Q: What chemical problem does this site pose for a binder?

A: The target, a bacterial acyl-CoA thioesterase, presents a largely helical surface where greasy side chains lie among charged ones. A binder, here a nanobody, has to cover the former while leaving the latter with polar partners or water. All structures and binding effects here are computed, not measured.

Q: The target sequence is: MRRRVQYYETDRMGITHHSNYIRWFEEARIDFLREMGWGYDKLEEMGIMIPVTLVECKYKKSTTFADEVEITVEIEKFQGVRLCLNYQIKNDKEEVVCTGRSEHCFLNPQGKVLRLEREYPKFYQDLKKLEKEE

The starting nanobody, numbered sequentially, is: DVQLQASGGGSVQAGGSLRLSCVASQNLSRYYSLGWYRQVPGSQRERVALIFGKLINYAGSVEGRFTISRDNAKNSIYLQMNNLKPEDSAVYYCRAYHPNSYWGQGTQVTVSS

Predicted structure:
Amino acid sequence: MRRRVQYYETDRMGITHHSNYIRWFEEARIDFLREMGWGYDKLEEMGIMIPVTLVECKYKKSTTFADEVEITVEIEKFQGVRLCLNYQIKNDKEEVVCTGRSEHCFLNPQGKVLRLEREYPKFYQDLKKLEKEE
Amino acid sequence: DVQLQASGGGSVQAGGSLRLSCVASQNLSRYYSLGWYRQVPGSQRERVALIFGKLINYAGSVEGRFTISRDNAKNSIYLQMNNLKPEDSAVYYCRAYHPNSYWGQGTQVTVSS
């Protein structure tokens, strides 16, 4: 996913505030799921929620207003009840500016853990196929 | 920036088959998502087939009848369409995604009763 750094995303030092990289991870995660055929709107209609339980972010280079960045997402690990994603953000010079990781669980609207393999086998298998191999 | 050229459309009677081809100007192996879409006048484009990494998916209306494939040596993706129905009549577009959408020019498929 590509995006342009907005003026309101910068701080008084004229660089992107560190919190906005986490928001960019969310944007890229939504795009990734939509492109694989499991957009959040479809998942919500099916009664599937995917809350974030952990996020990690490593800042390597600054970005500023009007910089173009590319955010890539991959499935690091999928264990049926837990989904682990990796993120990489590059600038137009192909330099890594930020890396990250997030962990997610799967809940129904009542807040109970979903058994994806049993209850949503197509979604389970699609996620399993995209898991990064060791 | 990849350029895509779609071909293989035409007219066929119901129950017939067609094979669509899409040739890319660059190697397709680096594109995150490859797909075939179709559009009838006045409607939005709908996705009919997807390759997303190791994942292959189809719209429910074409599952079992259509097959997407790719040939990286020829920088091409294909859509084999079997048992065609009049409701399959549309302009068909190929798409490659990474990080932007790149679209082929459409190829018309017309299925008569």

How do they meet?

A: The binder's CDR2 lies across the target's F32, M36 and L130, while side chains from CDR1 and CDR3 converge on the target's E35. Each step makes one replacement in the template, the best design so far.

Q: Is binding impaired by F52H?

A: Yes, it is predicted to be badly impaired. The binder's F52, in CDR2, packs against the target's F32, E35, M36 and L130. With histidine no reliable pose emerges, perhaps because a smaller, more polar ring suits this mostly oily patch poorly.

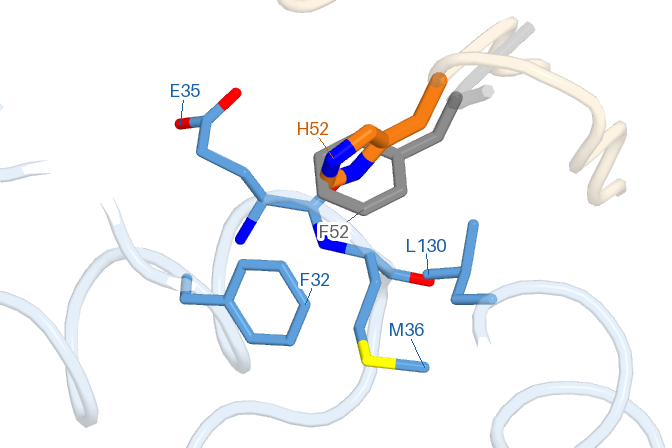
F52H near the target's F32, E35, M36 and L130, with the old side chain gray, the new one orange and target residues blue. Each close-up shows one of several predicted models, with close polar atoms joined by dashes; the text follows the consensus of the predictions, so the two can differ.

Q: Is binding diminished in the S33R variant?

A: Yes, sharply, by prediction. S33 in CDR1 hydrogen-bonds to the target's E35. Arginine could in principle pair with that acid, but the complex becomes uncertain, suggesting too little room for it.

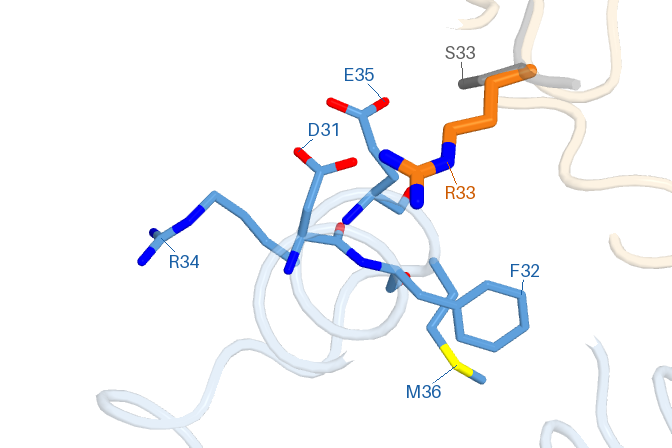
S33R laid onto the earlier pose, with the target's D31, F32, R34, E35 and M36.

Q: Tell me whether R95Q affects binding.

A: It seems to: predicted binding weakens. R95 in CDR3 forms a salt bridge with the target's E35. Neutral glutamine cannot offset that charge, which may be why the variant has no dependable pose.

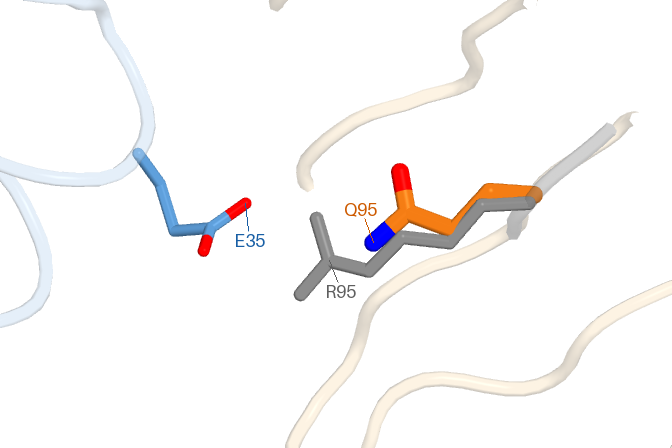
R95Q beside the target's E35.

Q: Can you tell me whether F52Y damages the interface?

A: Predicted binding holds. Tyrosine keeps the six-membered ring and covers the same target residues as phenylalanine. Nearby, the binder's L55 reaches the target's K129 and N57 bonds to the M36 backbone, while R47 loses its bond to the E35 backbone. With no net gain, the template keeps F52.

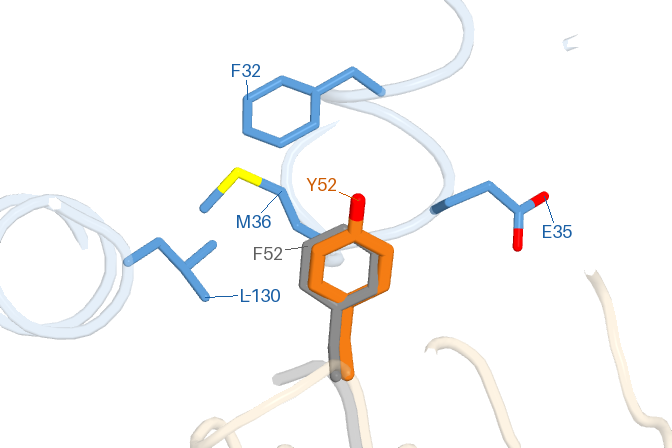
F52Y among the target's F32, E35, M36 and L130.

Q: Briefly: Y97F and binding?

A: A large predicted loss. Y97 in CDR3 rests on the target's E35 and hydrogen-bonds to D31. Phenylalanine lacks only the hydroxyl, yet the binder can no longer be placed with confidence, so that bond appears important.

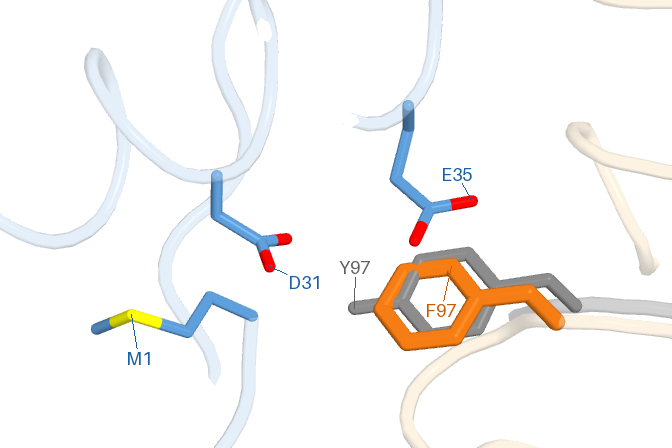
Y97F with the target's M1, D31 and E35.

Q: Does N57R impair binding?

A: Yes, severely, in the prediction. The amide of N57 in CDR2 can both accept and donate hydrogen bonds, and it engages the target's K122 and D126. Arginine is longer and would bring positive charge near the lysine, a possible reason no convincing pose is found.

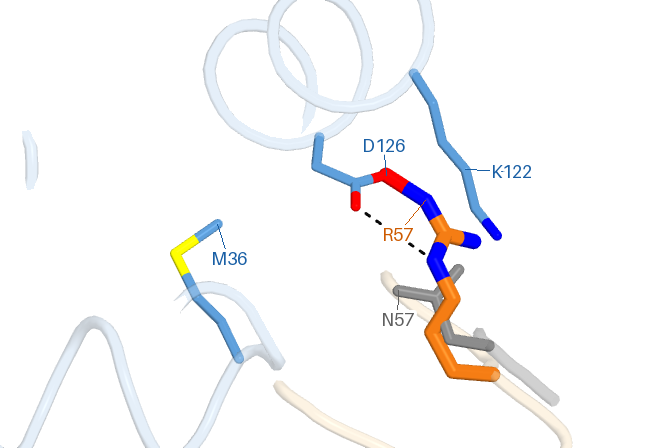
N57R near the target's M36, K122 and D126.

Q: Is binding diminished in the S33G variant?

A: No, it is predicted to be about the same. Glycine gives up the hydrogen bond to the target's E35, and the binder's H98 loses its bond to E70. Smallness seems to matter more at position 33 than the hydroxyl does. The template is still the starting design.

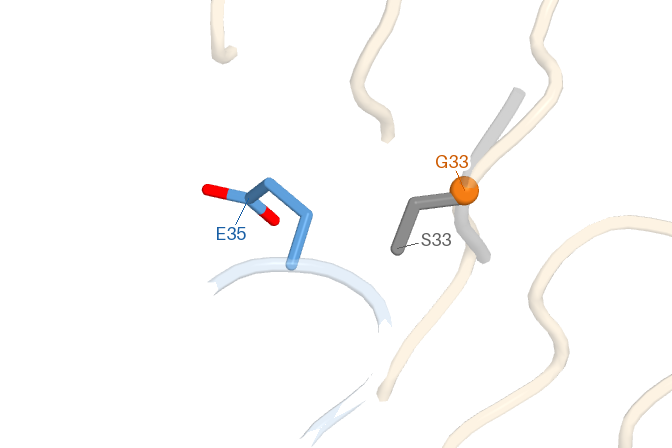
S33G beside the target's E35.

Q: Tell me whether Y32W affects binding.

A: It appears to: modelled binding weakens. The binder's Y32, in CDR1, packs against the target's F32, whereas tryptophan lies against T72. Trading an aromatic partner for a small polar one may explain the loss.

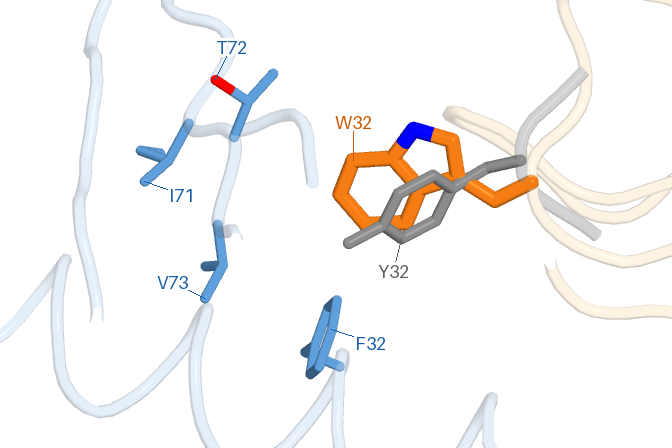
Y32W with the target's F32, I71, T72 and V73.

Q: Would G53R damage the interface?

A: No, binding is predicted to benefit. G53 in CDR2 only grazes the target's L130. Arginine packs against it, hydrogen-bonds to the V73 backbone and forms a salt bridge with E74, plausibly filling unused space.

The binder's K54 swaps its E133 salt bridge for a bond to the K129 backbone, and L55, N57 and R47 shift as they do with F52Y. This variant becomes the template.

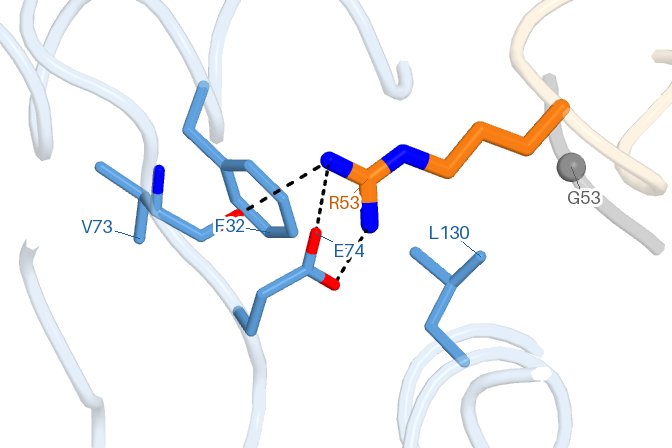
G53R with the target's F32, V73, E74 and L130.

Q: Briefly: P99G and binding?

A: A predicted improvement. P99 in CDR3 leans on the target's R2, which glycine hardly reaches. Elsewhere, the binder's R53 settles against the target's F32 and K54 regains E133, though L55 leaves K129. A more flexible loop may let the binder seat better. G99 joins R53 in the template.

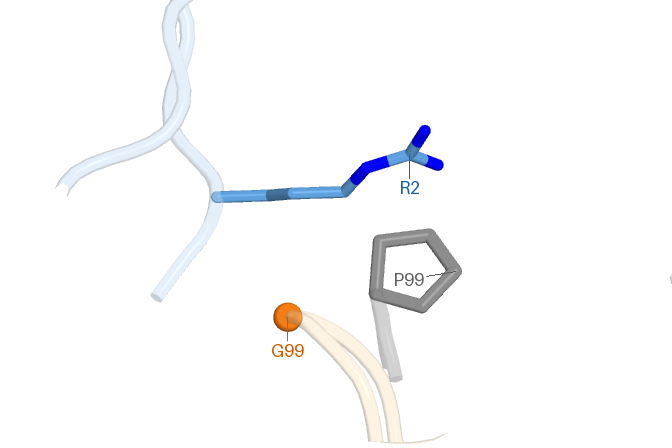
P99G beside the target's R2.

Q: Is binding impaired by N100R?

A: No, it is predicted to be preserved. Neither asparagine nor arginine makes lasting contact with the target from this CDR3 position, so the template stays as it is.

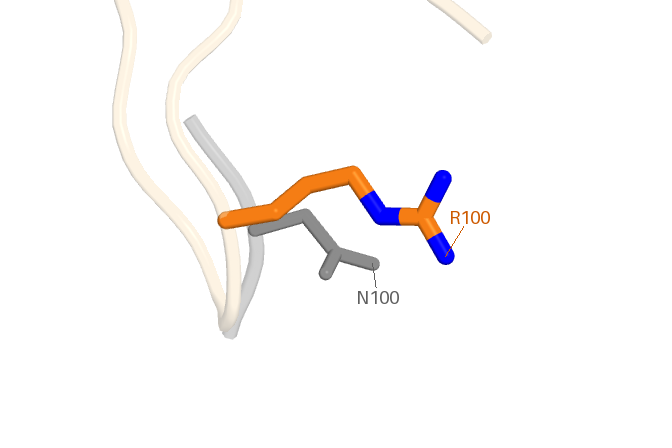
N100R, with no target residue near enough to draw.

Q: Is binding diminished in the L50F variant?

A: No, the prediction is that it is enhanced. L50 in CDR2 touches the target's E35 and M36, while phenylalanine covers M36 and G37. A flat ring may lie well over methionine and the exposed backbone of glycine.

The binder's framework R47 recovers its bond to the E35 backbone. The gain comes despite R53 losing its E74 salt bridge, Y32 its contact with E35, and N57 its bond to the M36 backbone. F50 is carried forward.

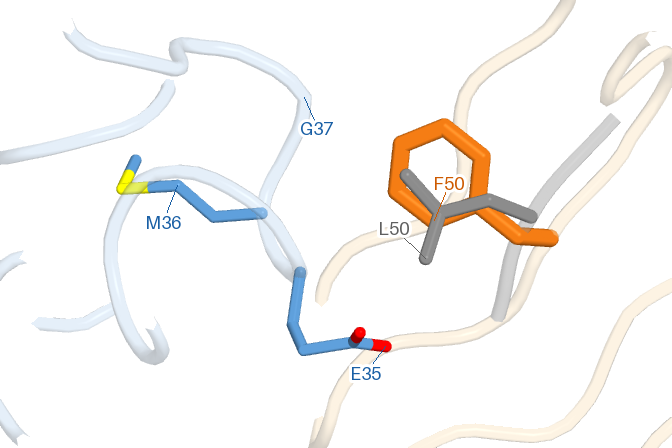
L50F against the target's E35, M36 and G37.

Q: Tell me whether S33R affects binding in this template.

A: Predicted binding weakens greatly. Serine still hydrogen-bonds to the target's E35, and arginine again leaves the pose unresolved, consistent with a cramped position.

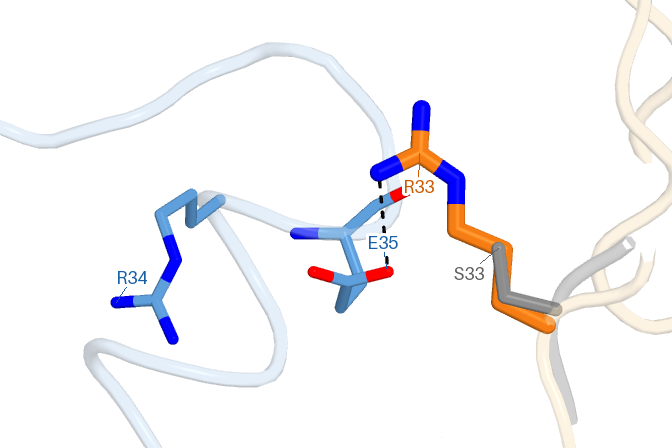
S33R near the target's R34 and E35.

Q: Can you say whether N100R damages the interface now?

A: Binding is expected to hold. N100 now brushes the target's R2. Arginine makes a salt bridge with E68, and the binder's G99 gains a backbone hydrogen bond to R2, but the new positive charge also sits close to R2. These effects may cancel, and the template keeps N100.

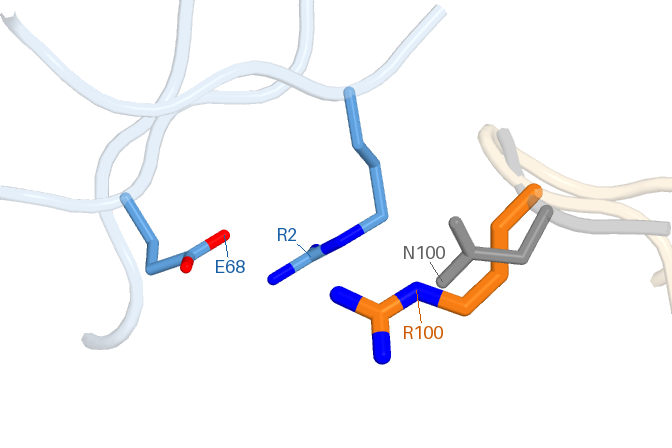
N100R with the target's R2 and E68.

Q: Briefly: F52H and binding, in this template?

A: A steep predicted drop. Histidine keeps the target's M36 and L130 but loses F32 and E35. The binder's S33 also lets go of E35, R53 of the target's F32, and R47 of the R34 backbone. Added polar contacts, including salt bridges from R47 to E35 and R53 to E74, apparently cannot replace the central packing.

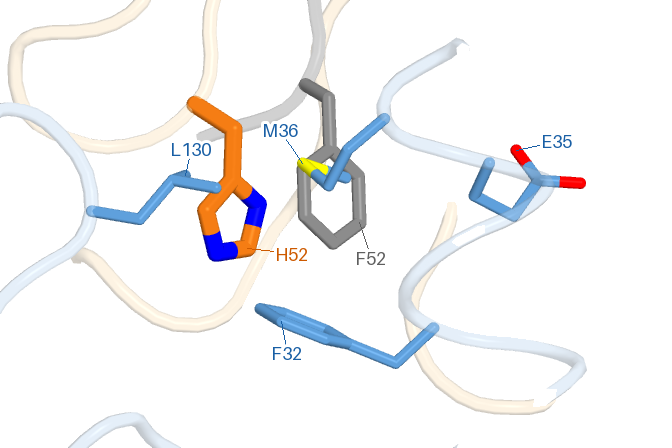
F52H among the target's F32, E35, M36 and L130.

Q: Is binding impaired by N57L?

A: Yes, heavily, as modelled. Leucine is close to asparagine in size but cannot hydrogen-bond to the target's K122 and D126, and it only skims them and M36. Taken with N57R, this suggests a need for a compact polar side chain.

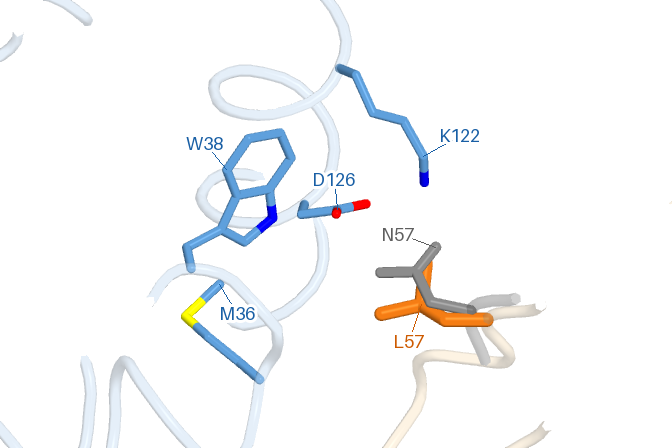
N57L with the target's M36, W38, K122 and D126.

Q: Is binding diminished in the R30T variant?

A: No, it is predicted to be undiminished. Neither side chain holds a contact with the target from this CDR1 position. The template retains R30.

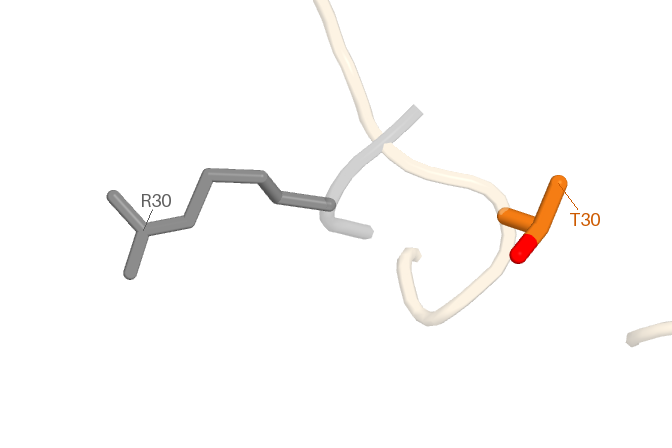
R30T, with the old binder laid onto the new pose and no target residue near enough to draw.

Q: Tell me whether R53F affects binding.

A: Not appreciably, by prediction. The binder's R53 packs on the target's F32 and bonds to the V73 backbone, whereas phenylalanine makes only glancing contact with F32 and L130. The contacts don't explain why this costs so little, but arginine's polar bonds seem dispensable here. The template is unchanged.

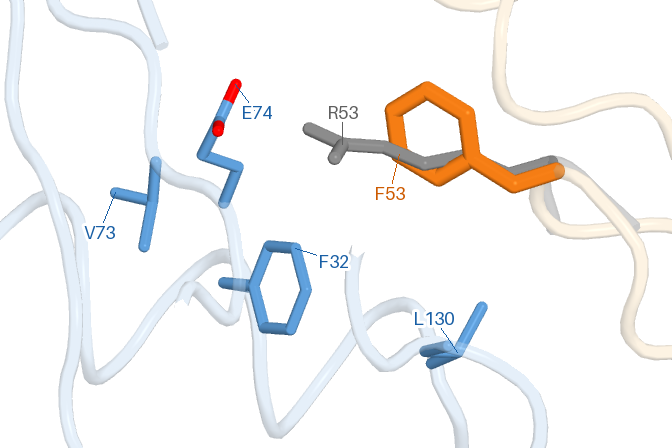
R53F with the target's F32, V73, E74 and L130.

Q: Which design comes out best overall?

A: The one carrying L50F, G53R and P99G. It is predicted to bind far better than the start, with a confidently modelled interface.

Its sequence is: DVQLQASGGGSVQAGGSLRLSCVASQNLSRYYSLGWYRQVPGSQRERVAFIFRKLINYAGSVEGRFTISRDNAKNSIYLQMNNLKPEDSAVYYCRAYHGNSYWGQGTQVTVSS

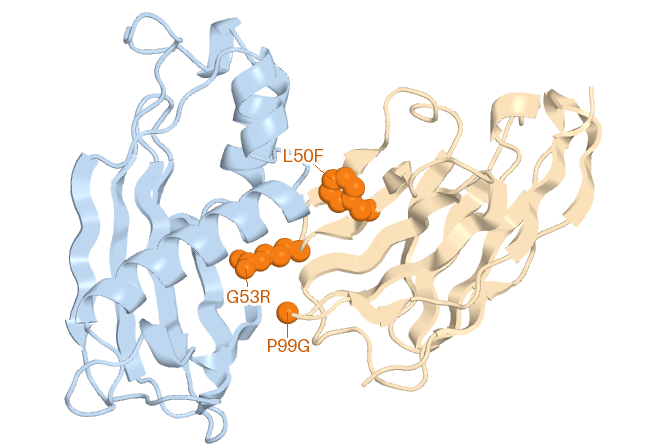
The final complex, with the target pale blue, the binder pale orange and side chains that differ from the start as orange spheres.

Q: What does this target want from a binder?

A: The predictions favor hydrophobic cover over the target's F32, M36, G37 and L130. That means phenylalanine at binder position 50 and phenylalanine or tyrosine at 52, with L55 alongside, though it is never varied. Arginine outperforms glycine at 53, where phenylalanine serves about equally.

Around that patch, they favor matched polar partners: the charge of R95 for the target's E35, the hydroxyl of Y97 for D31, and the amide of N57 for K122 and D126. Binder position 33 does best small, and 99 prefers glycine to proline, while the replacements at 30 and 100 matter little.

They disfavor histidine at 52, arginine at 33, tryptophan at 32, arginine or leucine at 57, and removing the charge at 95 or the hydroxyl at 97. An extra salt bridge is no guarantee of better predicted binding, especially when central packing is lost.